Mutating a nanobody against a bacterial DUF4242 domain-containing protein

The target was a bacterial DUF4242 domain-containing protein: MPKYVIEREIPGAGKLSIEELRGISQKSCSVLSEMGSQIQWIQSYVTGDKVYCVYIAPSEEMVREHAKQGGFPANRVSEVTTVIDPTTAE

The starting binder was a nanobody: EVQLVESGGGVVQPGRSLRLSCAASGFTFSSYSMHWVRQAPGKGLEWIGNIFSDGDTYYNPSLKSLVTISRDDSTNTLYLQMNSLRAEDTAIYYCARSEFFVGGGEGLLGYFDSWGKGTLVTVSS

Numbering is sequential along each chain and follows no antibody scheme. The site combined target loops around P11, K15 and F72 with a helix carrying E19, E20 and I24. The binder's CDR1 met target S17, E19 and E20, CDR2 covered target P11, G12 and K15, and CDR3 reached toward target I24, G71 and F72.

All structures and binding outcomes here were computed, and none was tested by experiment. Each variant was compared with the parent sequence, meaning the best design up to that point.

The first mutation, F52K, replaced a CDR2 ring that rested against target G12 and K15. It was predicted to weaken binding greatly, and no reliable pose emerged. Lysine probably gave up a flat packing surface while bringing a positive charge close to target K15.

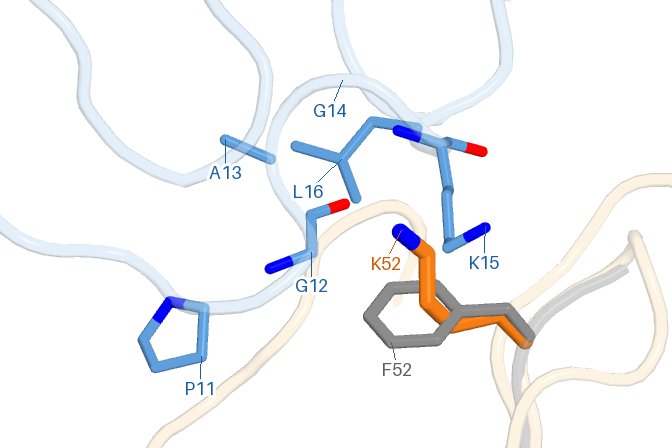
F52K overlaid on the parent pose near target G12 and K15, with the old side chain gray, the new one orange and target residues blue. Throughout, dashed lines are the polar contacts of just the one model drawn; a bond that most other predictions lack is treated as absent in the text.

S33T+F52E changed the same ring along with binder S33, which hydrogen-bonded to target E20 through both backbone and side chain. This variant scored far below the parent sequence and could not be placed with confidence. A charge complementary to target K15 may have been no substitute for the ring, although threonine could also have disturbed CDR1.

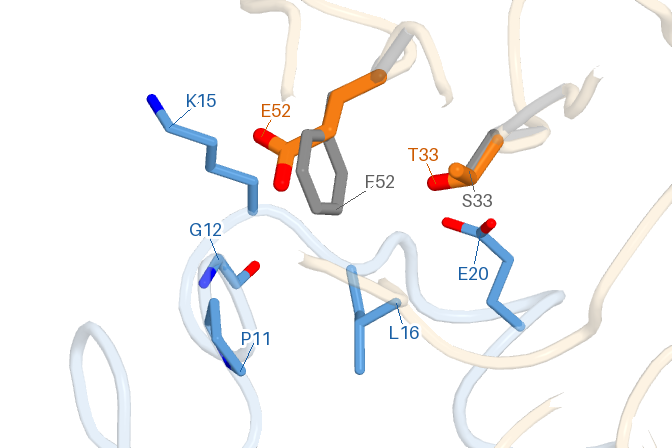
S33T+F52E overlaid on the parent pose near target G12, K15 and E20.

In Y32E+E99D, the old CDR1 tyrosine lay against target E19 and E20, and the old CDR3 glutamate against target E20 and G23. The modelled interaction got much weaker, leaving the pose uncertain. Repulsion between binder E32 and the two target glutamates was a plausible cause, though neither mutation was tried alone.

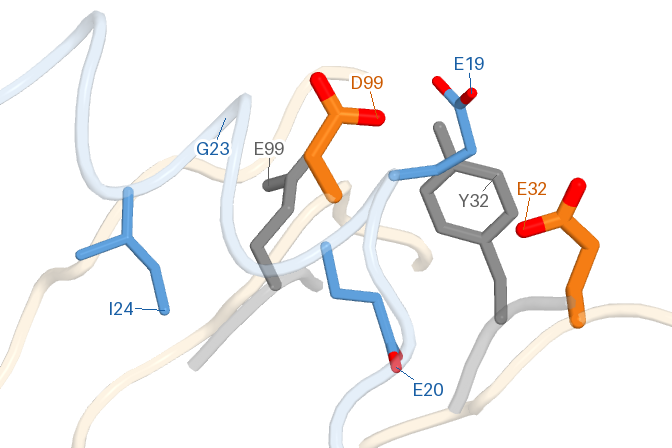
Y32E+E99D with target E19, E20, G23 and I24.

S53N+D56L+F100Y+Y111L spanned two binder loops. In CDR2, S53 grazed target K15 and D56 formed a salt bridge with it. In CDR3, F100 contacted target I24 and F72, and Y111 hydrogen-bonded to the backbone of target G71. The variant was predicted to bind more weakly and had no dependable pose. Losing the salt bridge or adding a hydroxyl at a nonpolar patch could each have contributed.

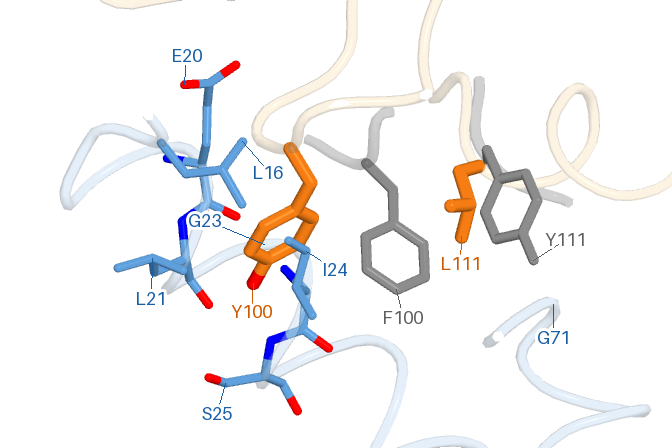
F100Y+Y111L overlaid on the parent pose near target I24 and G71.

Y58Q exchanged a CDR2 tyrosine that leaned on target P11. The mutation was computed to be favorable and was carried forward. Glutamine kept that contact and added a hydrogen bond to the proline's backbone, while binder E99 lost contact with target E20 and binder F100 with target F72. The flexible amide probably reached a backbone carbonyl that the rigid tyrosine could not.

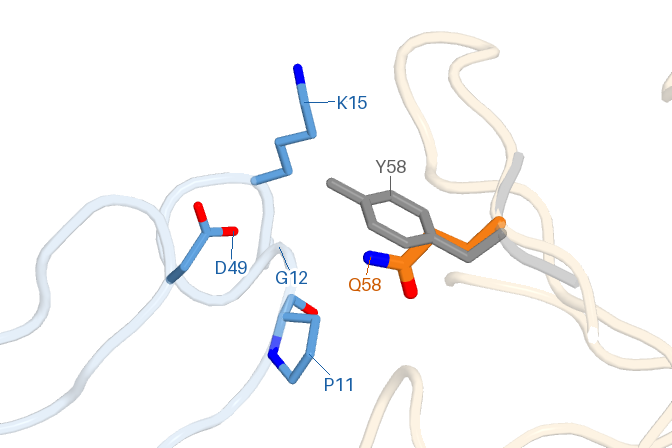
Y58Q with target P11, G12, K15 and D49.

Y32R+F52N+V102L+G107N removed the tyrosine beside target E19 and E20 and the phenylalanine beside target G12 and K15. Binder V102 touched target L16, whereas G107 in the same loop had no lasting contact. Predicted binding fell sharply, with no trustworthy pose. Removing both rings probably cost more than any attraction between arginine and the acidic helix could repay.

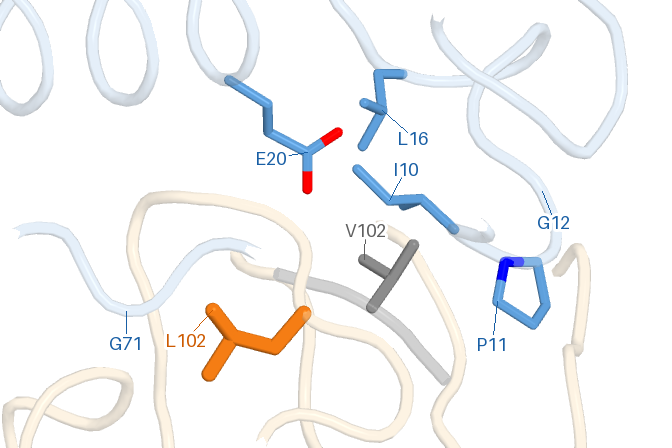
V102L with target I10, P11 and L16.

Y32E+D56T altered the binder's contact with target E19 and E20 and one of its salt bridges to target K15. The pair was computed to be strongly unfavorable, and its placement was unresolved. An acid again faced an acidic patch, and threonine could not supply the lost charge, so either mutation might have been responsible.

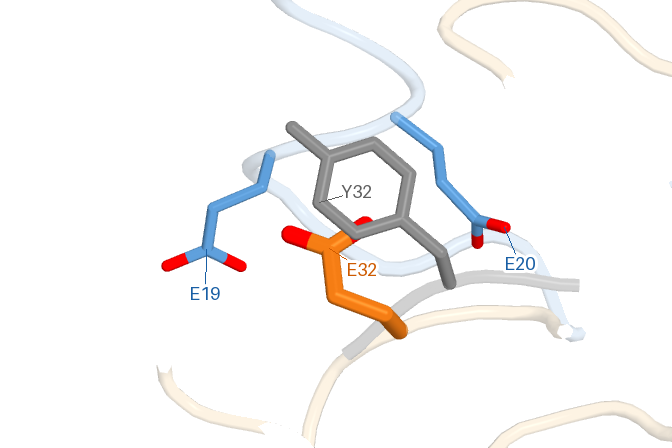
Y32E with target E19 and E20.

S31Y+S33R+D54Y+D56L replaced two serines that hydrogen-bonded to target S17 and E20, respectively, and both aspartates paired with target K15. The variant was predicted to bind far more weakly and found no convincing pose. Bulky residues may have crowded the close approach of CDR1 while CDR2 lost its charge pairing.

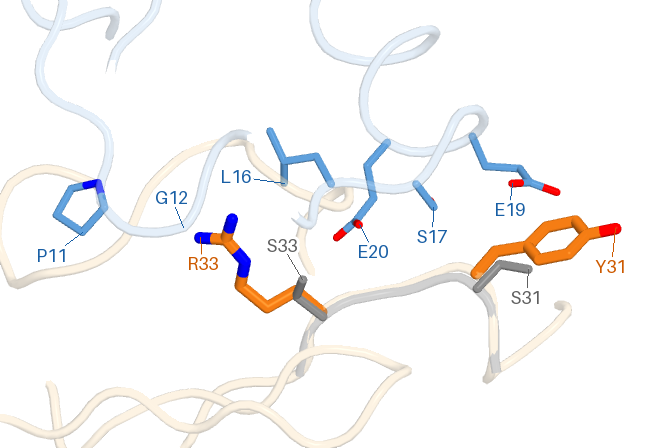
S31Y+S33R overlaid on the parent pose near target S17, E19 and E20.

Y111F removed the hydroxyl from a CDR3 tyrosine that touched target G70 and G71 and hydrogen-bonded to the latter's backbone. Predicted binding was essentially unchanged, so the parent sequence stayed. Phenylalanine contacted target K27, G70, G71 and F72, and binder F100 regained target F72. Broader packing seemed to offset the missing hydrogen bond.

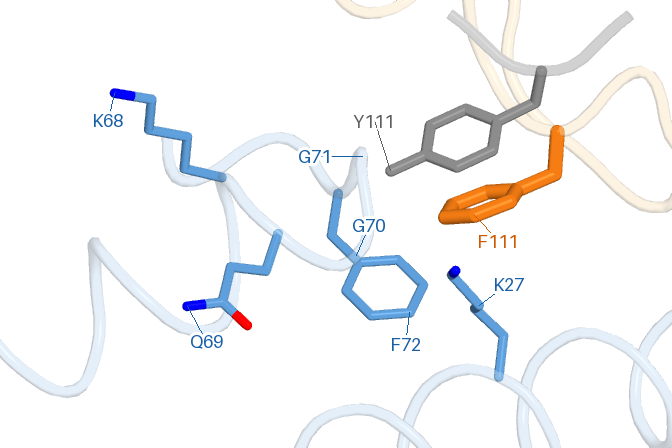
Y111F with target K27, G70, G71 and F72.

Y32N+F52R+D54L+S98N changed the ring at target E19 and E20, the ring at target G12 and K15, an aspartate bridging to that lysine, and a serine that skimmed target E20. It scored far below the parent sequence, without a reliable pose. The result fitted a need for the two rings, though the individual effects could not be separated.

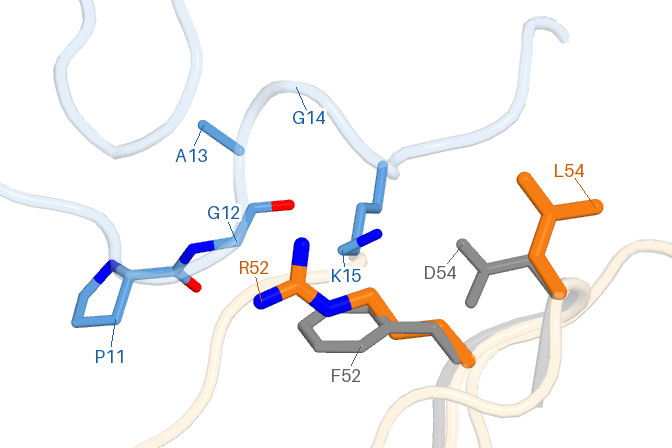
F52R+D54L overlaid on the parent pose near target G12 and K15.

D54N turned a CDR2 aspartate, salt-bridged to target K15, into a neutral amide of similar size. It was predicted to strengthen binding and joined Y58Q in the parent sequence. Asparagine only brushed the lysine, and binder F100 recovered its contact with target F72. The contacts did not readily explain the gain. Perhaps binder D56 sufficed to pair with the lysine, and a second acid was costly to strip of water.

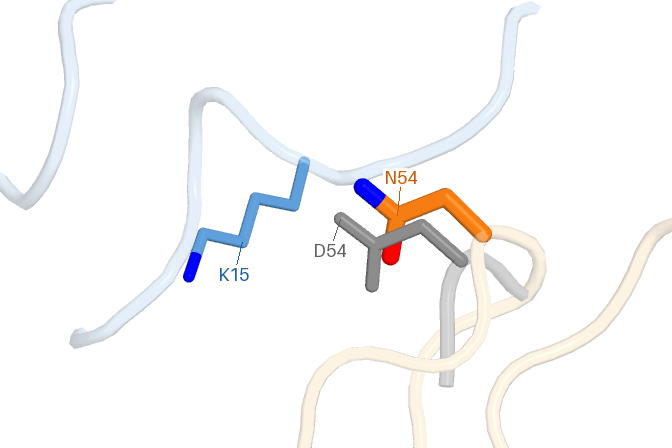
D54N with target K15.

Q58Y+E99R+G105P+Y111F involved binder residues touching target P11 (position 58), G23 (position 99) and G71 (position 111), plus a glycine with no stable partner. The modelled interaction got weaker, and the set was dropped. The restored tyrosine met target P11 and G12 and hydrogen-bonded to target D49, while binder F101 gained target I10 and P11. Phenylalanine at 111 stayed against target G71 without a hydrogen bond, and arginine only grazed target E20, I24 and K27. Undoing Y58Q likely contributed, and the long arginine may have fitted poorly.

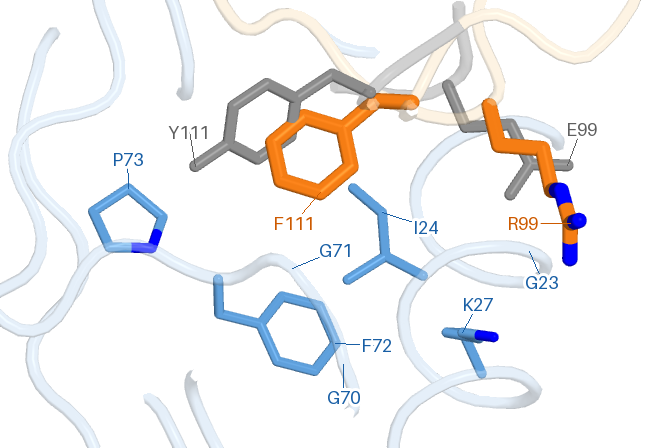
E99R+Y111F with target G23, I24, K27 and G71.

E99P+V102I changed a CDR3 glutamate lying against target G23 and a valine in marginal contact with target P11. This variant was predicted to bind more tightly and became the parent sequence. Proline settled against target I24, isoleucine had no persistent contact, and binder S31 lost a hydrogen bond to target E19. Proline may have suited the nonpolar surface and stiffened the loop, but its effect was not isolated.

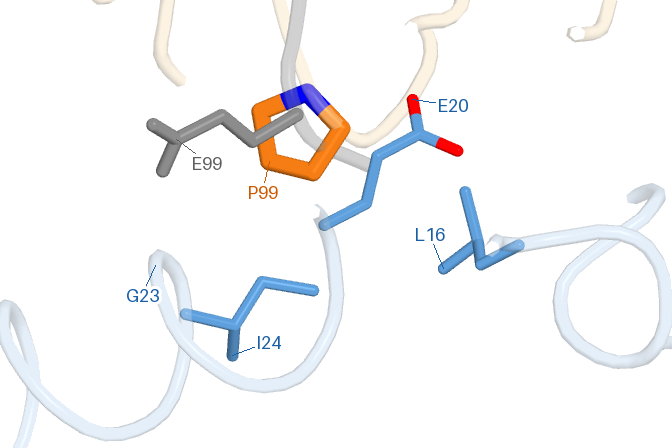
E99P with target L16, E20, G23 and I24.

F52W enlarged the ring that sat against target G12 and K15. The mutation was computed to be highly unfavorable. Tryptophan touched the same residues, but the binder shifted and its Q58 lost packing against target P11. Aromatic character alone was apparently insufficient, and the size of phenylalanine seemed to matter too.

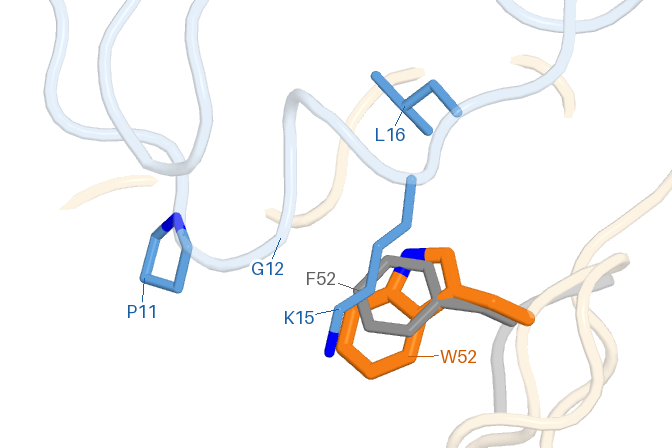
F52W with target P11, G12, K15 and L16.

In G103P+G104T+Y111F+D113L, only the old tyrosine had a steady contact, by then with target K27. The variant scored above the parent sequence, and all four mutations were kept. Binder F111 contacted target I24 and K27, binder I102 gained target I10 and P73, and binder L109 gained target G71. The other three new residues had no regular target partner. Since Y111F had been neutral in an earlier background, they may have helped indirectly by reshaping CDR3.

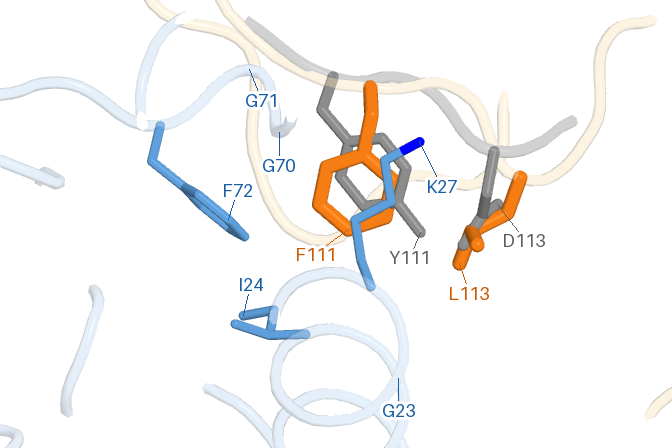
Y111F+D113L with target I24, K27 and G71.

Y32F+I102V trimmed a hydroxyl from the ring beside target E19 and E20 and a methyl from the side chain against target I10 and P73. The modelled interaction stayed about the same, and the parent sequence was retained. Phenylalanine kept both contacts, suggesting that the hydroxyl was dispensable. Valine made only glancing contacts and binder L109 lost target G71 and F72, perhaps balanced by binder F100 gaining target I24.

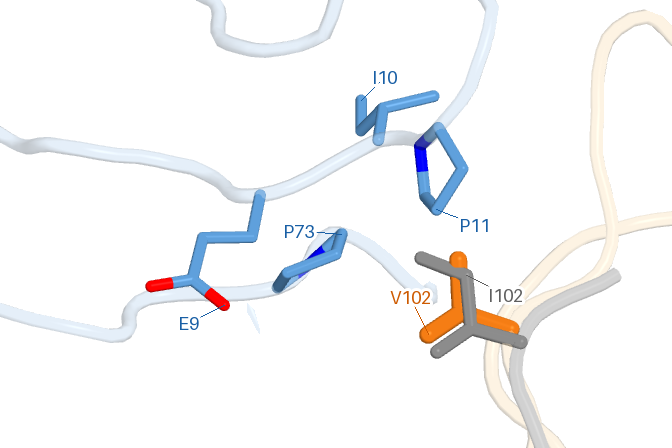
I102V with target E9, I10, P11 and P73.

E106D shortened a CDR3 acid that had no sustained target contact. It scored about level with the parent sequence and was not kept. Aspartate also found no partner, as might be expected of a position facing solvent. Binder Y32 lost contact with target E19, for no evident reason.

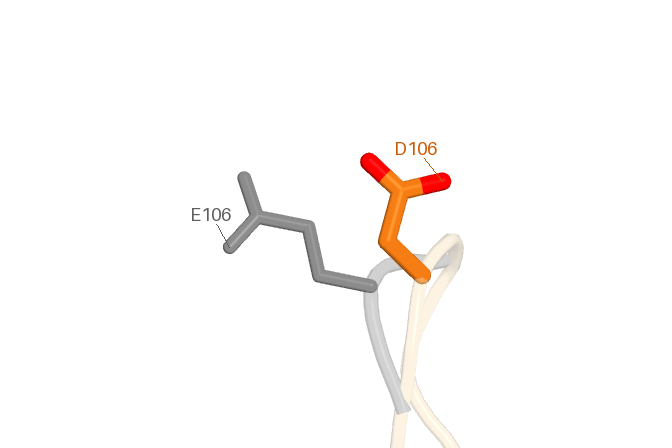
E106D, with no target residue close enough to be drawn.

The best design overall carried D54N+Y58Q+E99P+V102I+G103P+G104T+Y111F+D113L. Its interface was modelled with confidence, and it was predicted to bind far more tightly than the starting nanobody.

Its sequence was: EVQLVESGGGVVQPGRSLRLSCAASGFTFSSYSMHWVRQAPGKGLEWIGNIFSNGDTQYNPSLKSLVTISRDDSTNTLYLQMNSLRAEDTAIYYCARSPFFIPTGEGLLGFFLSWGKGTLVTVSS

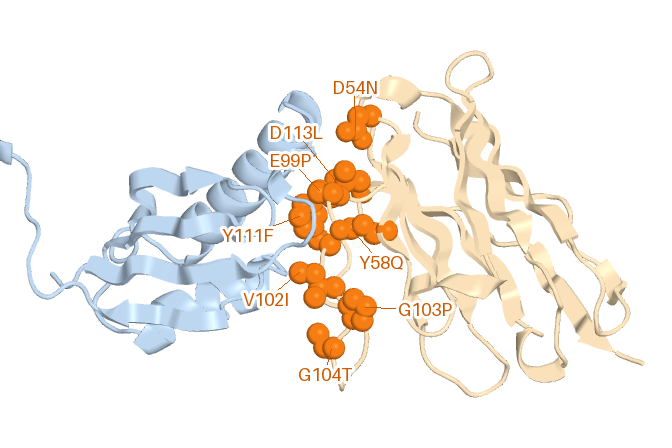
The final complex, with the target pale blue, the binder pale orange and side chains that differ from the start as orange spheres.

For this target, the predictions favored a CDR1 that kept serines at 31 and 33 to hydrogen-bond with target S17 and E20, and tyrosine or phenylalanine at 32 against the acidic helix. In CDR2 they favored phenylalanine at 52 over target G12 and K15, aspartate at 56 paired with that lysine, neutral asparagine at 54, and glutamine at 58 reaching the backbone of target P11. Of these, only positions 52, 54 and 58 were tested by single mutations.

In CDR3 they favored a nonpolar surface of P99, F100, I102, L109 and F111, spread over target I10, L16, I24, K27 and G71 to P73. The clearest thing to avoid was replacing binder F52, where lysine and tryptophan each greatly weakened predicted binding. Combinations that removed the ring at 32, enlarged the CDR1 serines or discarded the acid at 56 were also computed to be unfavorable.